# Designing a minibinder for alpha-elapitoxin-Ast2a

The target is alpha-elapitoxin-Ast2a from *Hydrophis stokesii*: LSCYLGYKHSQTCPPGENVCFVKTWCDGFCNTRGERIIMGCAATCPTAKSGVHIACCSTDNCNIYAKWGS

The starting binder is: SRAMIYELLEEAIKLMKKAGYTEAAEKVRELVEQMDEKAVKEMLKEIKKQKNKKLRTIYWNIVEGILDLIQGNEEEAMIDLNNGLIYLELALQ

Predicted starting complex, target first:
């Protein structure tokens, strides 16, 4: 499994990490800069706290950010 | 790494020109060459006034990445520049 770690930067995940994710949240500047975006590999889909969105997928380089924030 | 940060900045300038944001791209290059914290902070104030939401989003992330670099916050600079390039790619679709 390969996942994006950033802009056009993908990597084969370490053994045991079989999920790609995109984590997004608003740090108070979303109207100016959009959401903060973090991408990576994980063993299981990370649990999100309030105000954080996580989208998970399990195919090569599937963790694509494709929306404009507010 | 600092080397990767500069690679992302060059890619951002190239893609901003491709998207039609040539004036903004040239300002980004000036900020990178000068590495002047005061000039960067003043640019962020001007970017906040930009009415074009797509340009504002792209421009802010890239210029904030330059500020992070000037302040020695390389990890934050990488995050900011990755975010800026992600939004720039969306604008080019």
């Amino acid at each position: 499994l390969s996942c994006y770690l950033g802009y056009k930067h993908s990597q084969t995940c370490p053994p045991g990490e079989n999920v790609c994710f995109v984590k997004t949240w608003c740090d108070g500047f979303c109207n100016t800069r959009g959401e903060r975006i973090i991408m990576g590999c994980a063993a299981t889909c990370p649990t999100a706290k309030s105000g954080v969105h996580i989208a998970c997928c399990s195919t090569d380089n599937c963790n694509i950010y494709a929306k404009w924030g507010s | 790494s600092r080397a990767m940060i500069y690679e992302l900045l060059e890619e951002a300038i190239k893609l901003m020109k491709k998207a039609g944001y040539t004036e903004a791209a040239e300002k980004v290059r000036e900020l990178v060459e000068q590495m002047d914290e005061k000039a960067v902070k003043e640019m962020l104030k001007e970017i906040k006034k930009q009415k074009n939401k797509k340009l504002r989003t792209i421009y802010w992330n890239i210029v904030e990445g330059i500020l992070d670099l000037i302040q020695g916050n390389e990890e934050e600079a990488m995050i900011d520049l990755n975010n800026g390039l992600i939004y720039l790619e969306l604008a080019l679709q």

Every structure and every effect on binding below is a computational prediction, not a measurement.

## Helix 5 and its neighbours on helix 4

Is K53Q, N83W, I86Y and Y87N a gain-of-affinity combination? No, predicted affinity falls sharply, and the starting design remains the incumbent. In that design, binder Asn83 and Tyr87 hydrogen-bond to the backbone of target Ile37 and Glu35, while binder Ile86 nestles among target Tyr7, Ile37, Met39 and Tyr65. Binder Lys53 has no lasting contact. The edited binder cannot be placed reliably, so crowding by the larger rings at 83 and 86 is only a guess.

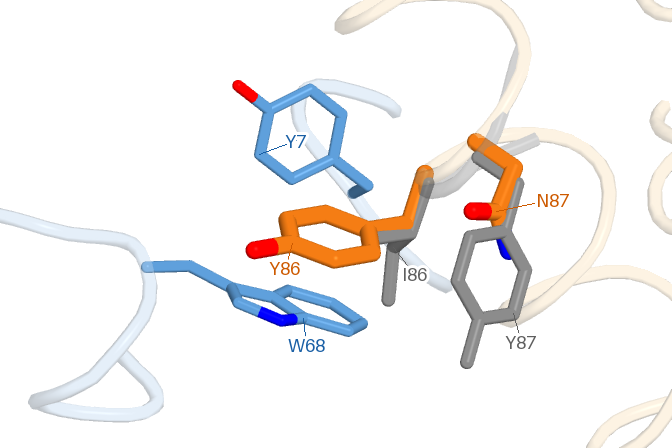
I86Y and Y87N near target Tyr7 and Trp68, with the old binder laid onto the new pose, old side chains gray, new ones orange and target residues blue. In every panel, a dashed line is a polar contact in that particular model; the discussion ignores those that don't recur across predictions.

Would L15G, E64Y, I86D and Y87F help or hurt the interaction? Hurt, by prediction. Binder Asp86 only grazes the hydrophobic patch that isoleucine filled, probably a poor place for a charge. Binder Tyr64 loses the salt bridge to target Arg33, and binder Phe87 still packs but lacks the hydroxyl that bonded to target Glu35. L15G removes a faint touch on target Tyr7. Any of these losses could contribute.

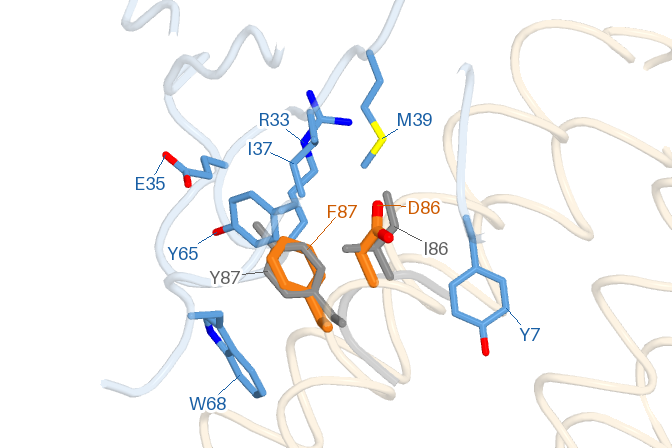
Y87F and I86D among target Tyr7, Glu35, Ile37, Met39 and Tyr65.

Do K53T, N61W and L85M disrupt association with the target? No, modelled association is about the same, so the incumbent stays. Binder Trp61 keeps the backbone hydrogen bond to target Arg33 and adds packing against Arg33 and Arg36, but those arginines lose their salt bridges to binder Glu64 and Asp80. Gain and loss may cancel. Binder Met85 rests on target Tyr7 as leucine did, and position 53 stays out of contact.

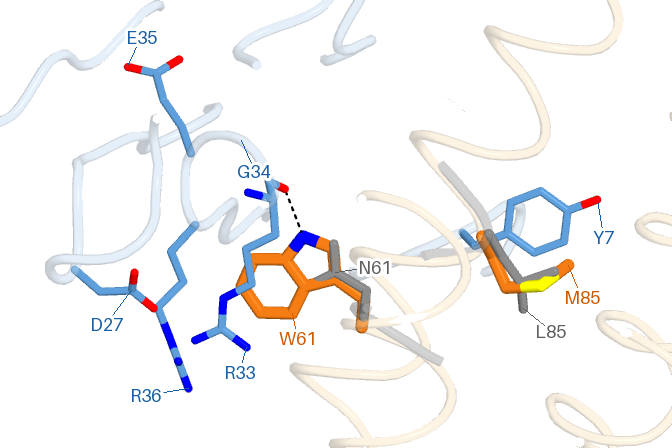
N61W and L85M with target Tyr7, Arg33 and Arg36.

Do N61Y, D80Y, L90W and A91F raise affinity? No, they reduce computed affinity. Binder Tyr61 gains hydrogen bonds to the backbone of target Gly34 and Glu35, but D80Y trades a salt bridge with target Arg36 for simple packing. Binder Trp90 leaves target Tyr65 for Ala66, Lys67 and Gly69, and binder Phe91 also reaches that glycine. The added aromatic surface apparently fails to repay what it displaces.

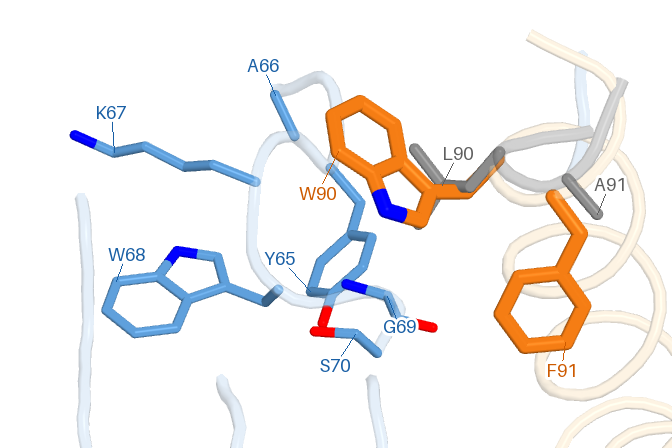
L90W and A91F beside target residues Tyr65 through Ser70.

## Around the target's Thr32 to Ile37 stretch

Would K54E, T57I, W60Y and D68N help or hurt? They are predicted to help slightly, and this design becomes the incumbent. On helix 4, binder Ile57 covers target Gly34 as well as Arg33, plausibly because isoleucine offers more nonpolar surface than threonine. Binder Tyr60 lies against target Thr32 and Arg33 as tryptophan did, while binder positions 54 and 68 make no persistent contact. Binder Asn61 and Asn83 also gain hydrogen bonds to target Arg36. No single edit can take the credit.

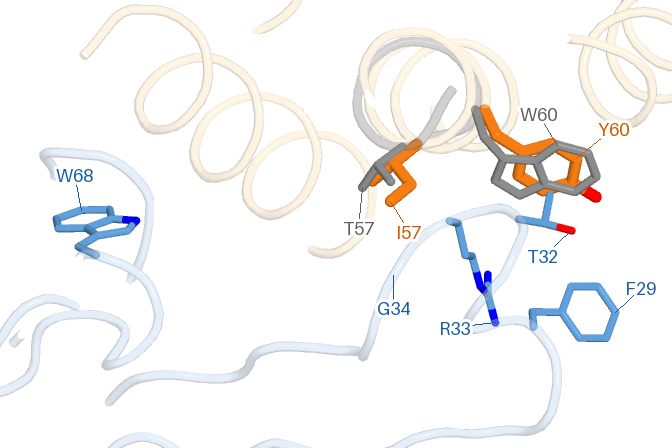
T57I and W60Y with target Phe29, Thr32, Arg33 and Gly34.

Do E42R, D80N, N82E and Y87K disrupt association? Yes, though the predicted loss is slight. Neutral Asn80 on the binder gives up the salt bridge to target Arg36, and binder Glu82 loses the hydrogen bond to the backbone of target Tyr7. Binder Lys87 bonds to the backbone of target Arg33 and Glu35, which may partly offset losing the ring's packing on Gly34 and Ile37. Binder position 42 is outside the interface.

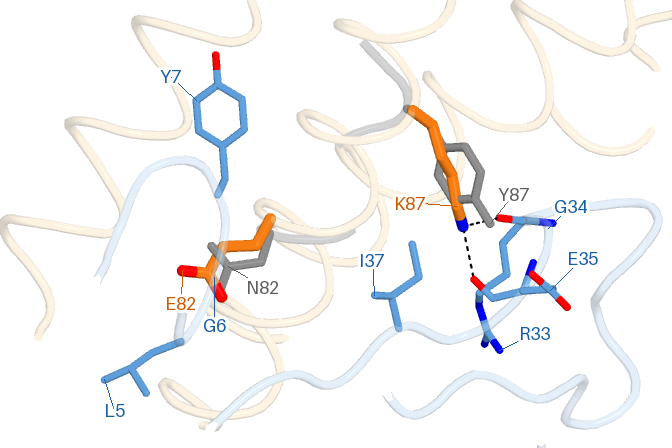
Y87K and N82E with target Gly6, Tyr7, Arg33, Glu35 and Ile37.

Is I57E, I86M and L90F a gain-of-affinity set? No, expected affinity drops. Binder Met86 keeps target Ile37 but exchanges Tyr7 and Tyr65 for Gly6 and Met39, suggesting that branched isoleucine fits the aromatic residues better. Binder Glu57 and Phe90 retain their partners, and the glutamate forms no salt bridge with target Arg33 despite lying against it. The recently gained hydrogen bonds to target Arg36 also disappear.

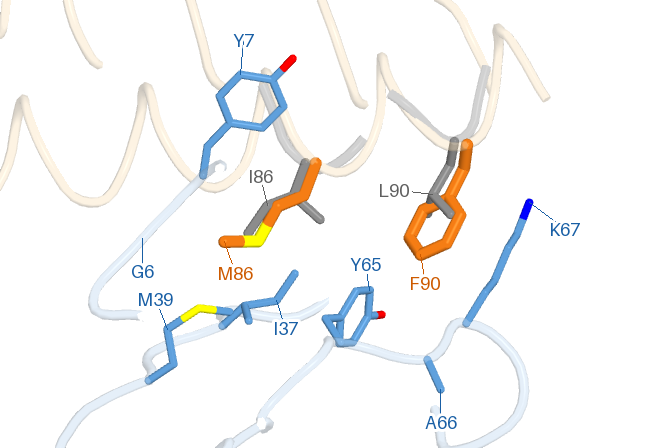
I86M and L90F with target Tyr7, Ile37, Met39, Tyr65 and Lys67.

Would K48N, Y87R and L90F help or hurt the interaction? Hurt, and badly, according to the prediction. Binder Arg87 preserves the backbone hydrogen bond to target Glu35 but no longer covers Gly34, and binder Phe90 slips off target Tyr65. Binder Asn48 gains a hydrogen bond to target Thr32, while binder Arg56 and Ile79 lose packing. Lysine at 87 accompanied a much smaller loss, so positive charge there seems insufficient to explain this one.

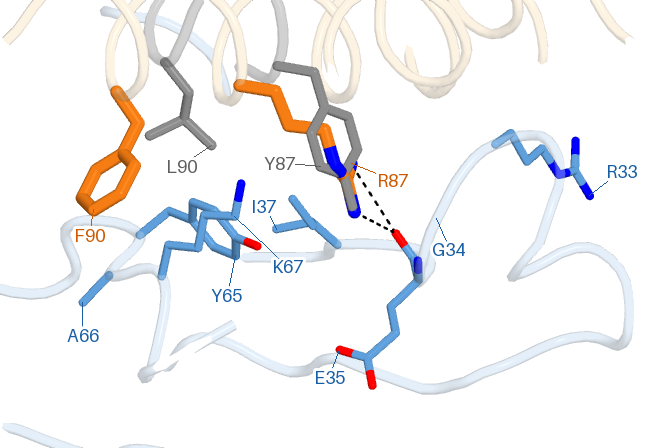
Y87R and L90F with target Gly34, Glu35, Ile37, Tyr65 and Lys67.

## The target's C-terminal tail and the binder's scaffold

Do L9F, I66V and A91L disrupt association? No, predicted association is promoted, and all three edits pass into the new incumbent. Alanine at binder position 91 made no stable contact, whereas the longer leucine reaches the indole ring of target Trp68, a natural hydrophobic partner. Binder Glu54 now meets that tryptophan too, and binder Glu11 engages target Tyr7. Leu91 offers the most direct explanation, although binder Phe9 and Val66, both off the interface, could act through the fold.

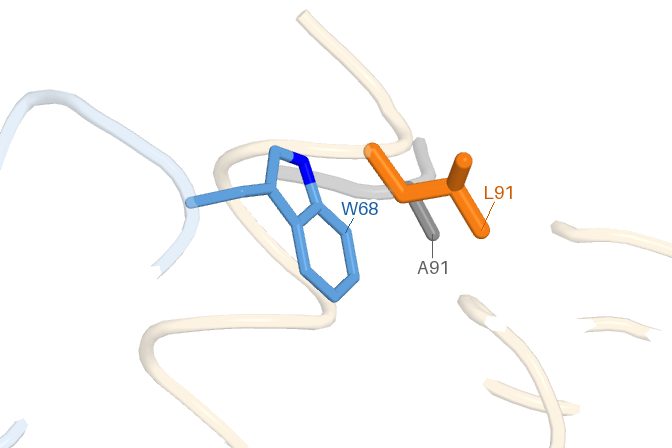
A91L beside target Trp68.

Do A3P, M43L and L88I bring a gain in affinity? No, computed affinity is essentially unchanged, and the edits are dropped. None of these binder positions holds on to the target before or after. Elsewhere, binder Lys53 gains hydrogen bonds to the backbone of target Gly69 and Ser70, while binder Ile57 loses target Trp68.

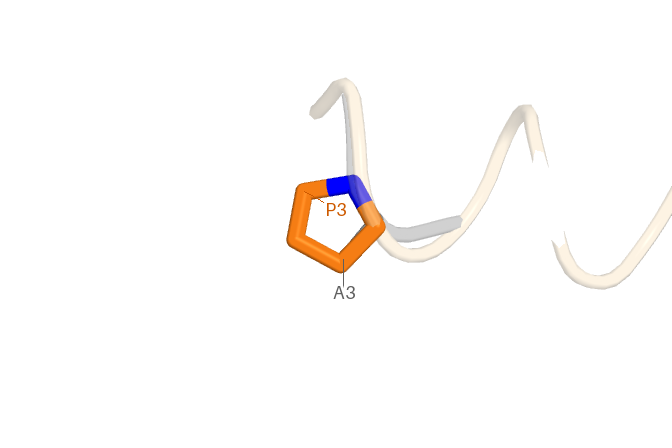
A3P, with no target residue near enough to draw.

Would V28I, M35L and M43L help or hurt? Neither, really, in the prediction, so the incumbent stands. These are conservative hydrophobic swaps in helix 2, a loop and helix 3, all outside the interface. A new hydrogen bond from the backbone of binder Tyr87 to target Trp68 brings no evident benefit.

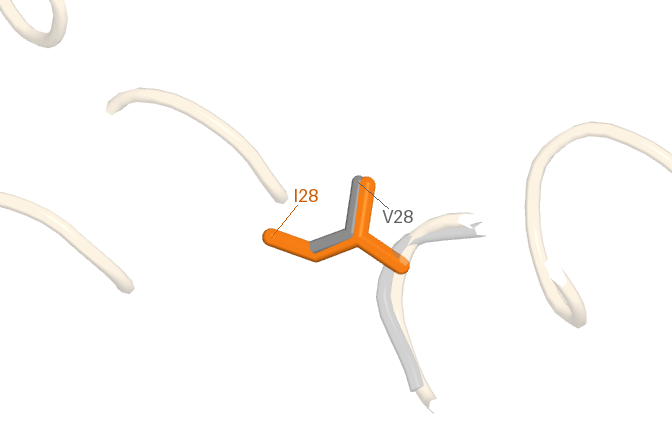
V28I, with no target residue in drawing range.

Do A3P, A12G and N52D disrupt association? No, modelled association is much as before, and the design is set aside. Proline and glycine can destabilize helices, yet they seem tolerated at these helix 1 sites. No edited residue engages the target. Contacts shift elsewhere: binder Glu64 gains a salt bridge to target Arg36, while binder Asn61 loses its hydrogen bond to it.

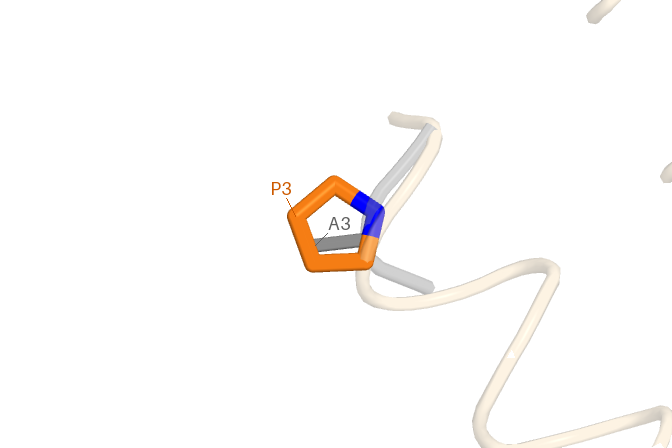
A3P on the binder, with no target residue close by.

## Helix 4 and the surrounding framework

Is R56K, I57V and L91A a gain-of-affinity combination? No, it lowers predicted affinity. Each edit shortens a side chain. Binder Lys56 still touches target Thr32 but loses arginine's hydrogen bond to the backbone of target Asn31. Binder Val57 keeps target Arg33 while letting go of Gly34 and Trp68, and binder Ala91 scarcely reaches that tryptophan. Uncovering Trp68 is a plausible cause, though the lost hydrogen bond may matter as well.

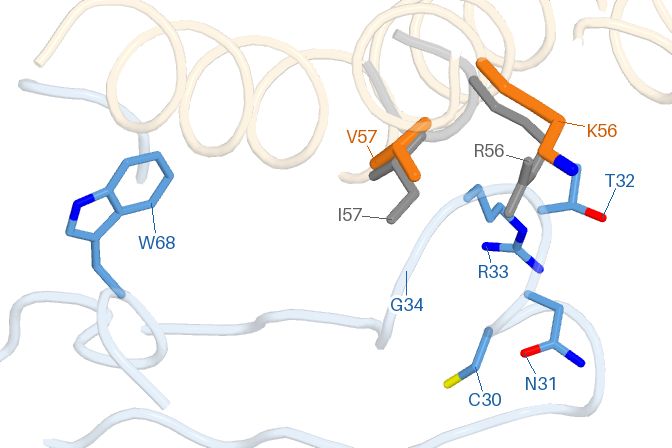
I57V and R56K with target Asn31, Thr32, Arg33, Gly34 and Trp68.

Would N52D, E54K and I57V help or hurt the interaction? Neither, as computed, and the incumbent is retained. This time binder Val57 keeps target Arg33, Gly34 and Trp68 and adds a backbone hydrogen bond with Thr32. Binder Lys54 leans on target Trp68 as glutamate did, so the sign of its charge seems unimportant, and binder Asp52 stays clear of the target. Since valine is tolerated here, the previous loss more likely involves R56K or L91A.

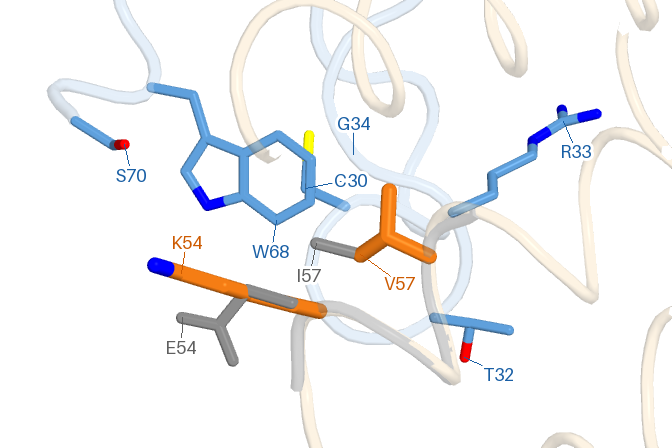
I57V and E54K with target Thr32, Arg33, Gly34 and Trp68.

Do M16L, N52D and L88I disrupt association? No, predicted association improves slightly, making this the incumbent. None of the edited residues has a regular target partner, and the only addition is binder Tyr87 packing against target Gly69. N52D and L88I have each appeared in neutral designs, which hints at M16L or the combination, but the contacts do not really explain the gain.

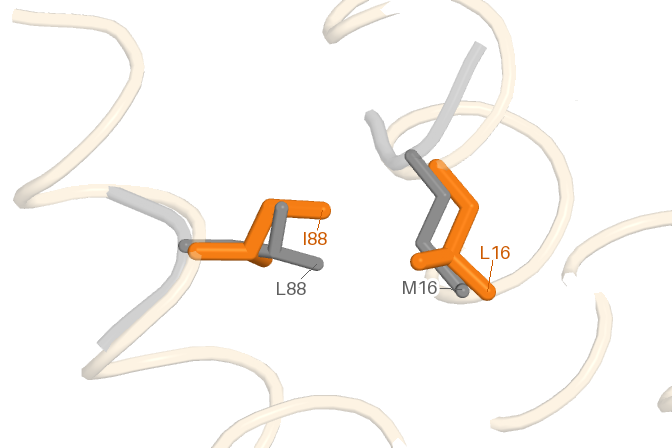
M16L and L88I, with no target residue close enough to show.

## Along the binding face of helix 5

Do N82V, N83I, E89I and L90T increase affinity? No, they greatly reduce predicted affinity. In the incumbent, binder Asn82 and Asn83 hydrogen-bond to the backbone of target Tyr7 and Ile37, binder Glu89 pairs with target Lys8, and binder Leu90 lies along target Tyr65 to Trp68. Valine and isoleucine side chains cannot supply those polar bonds, and threonine offers less hydrophobic surface. No dependable pose emerges, so this explanation rests on the old contacts alone.

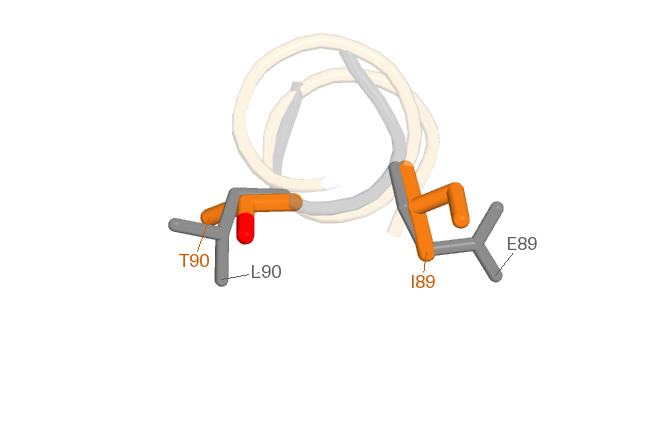
L90T and E89I, with the old binder laid onto the new pose and no target residue near enough to draw.

Would I79D, N83W, L85I and L91T help or hurt? Hurt, by a large predicted margin. Binder Asp79 loses target Ile38 and binder Thr91 loses target Trp68, consistent with polar groups being poor partners for these hydrophobic side chains. Binder Glu54, Ile57 and Ile58 also part from the tryptophan. Binder Trp83 keeps the backbone bond to target Ile37 but not the hydrogen bond to Arg36, while binder Ile85 still meets target Tyr7.

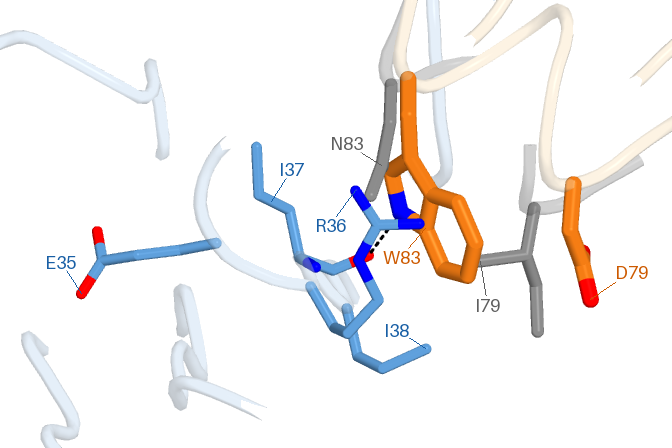
N83W and I79D with target Glu35, Arg36, Ile37 and Ile38.

## The interface as a whole

The best design carries L9F, M16L, N52D, K54E, T57I, W60Y, I66V, D68N, L88I and A91L. Its interface is modelled with confidence, and it is predicted to bind far better than the start.

Its sequence is: SRAMIYELFEEAIKLLKKAGYTEAAEKVRELVEQMDEKAVKEMLKEIKKQKDKELRIIYYNIVEGVLNLIQGNEEEAMIDLNNGLIYIELLLQ

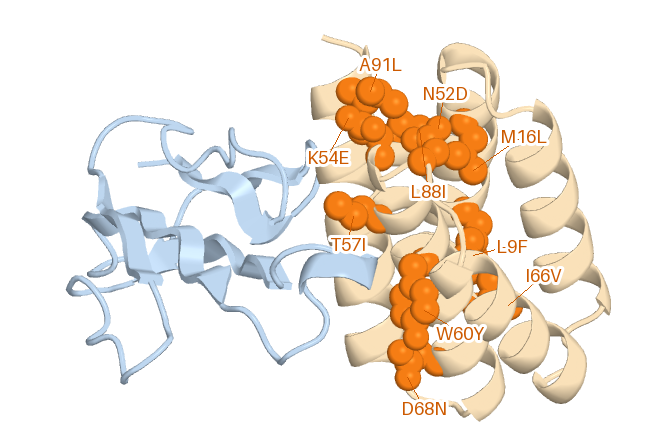
The final complex, with the target pale blue, the binder pale orange and side chains that differ from the start as orange spheres.

Because edits come in groups, preferences at single positions are inferences. On helix 5, the predictions favor aliphatic side chains against the target's hydrophobic surface: Ile79 on target Ile38, Ile86 among target Tyr7, Ile37, Met39 and Tyr65, Leu90 along the target's tail, and Leu91 on target Trp68. Between these they favor binder Asn82, Asn83 and Tyr87, which hydrogen-bond to the target's backbone, and the acids Asp80 and Glu89, which face target Arg36 and Lys8.

On helix 4, they favor Arg56 reaching the backbone of target Asn31, isoleucine or valine at 57, an aromatic ring at 60 over target Thr32 and Arg33, and a hydrogen-bond donor at 61. Edits away from the interface mostly change little.

Designs are predicted to fare worse when they put bulky rings at binder positions 83, 86 or 90, put charged or polar groups at 79, 86 or 91, neutralize Asp80, or replace Asn82, Asn83 or Tyr87.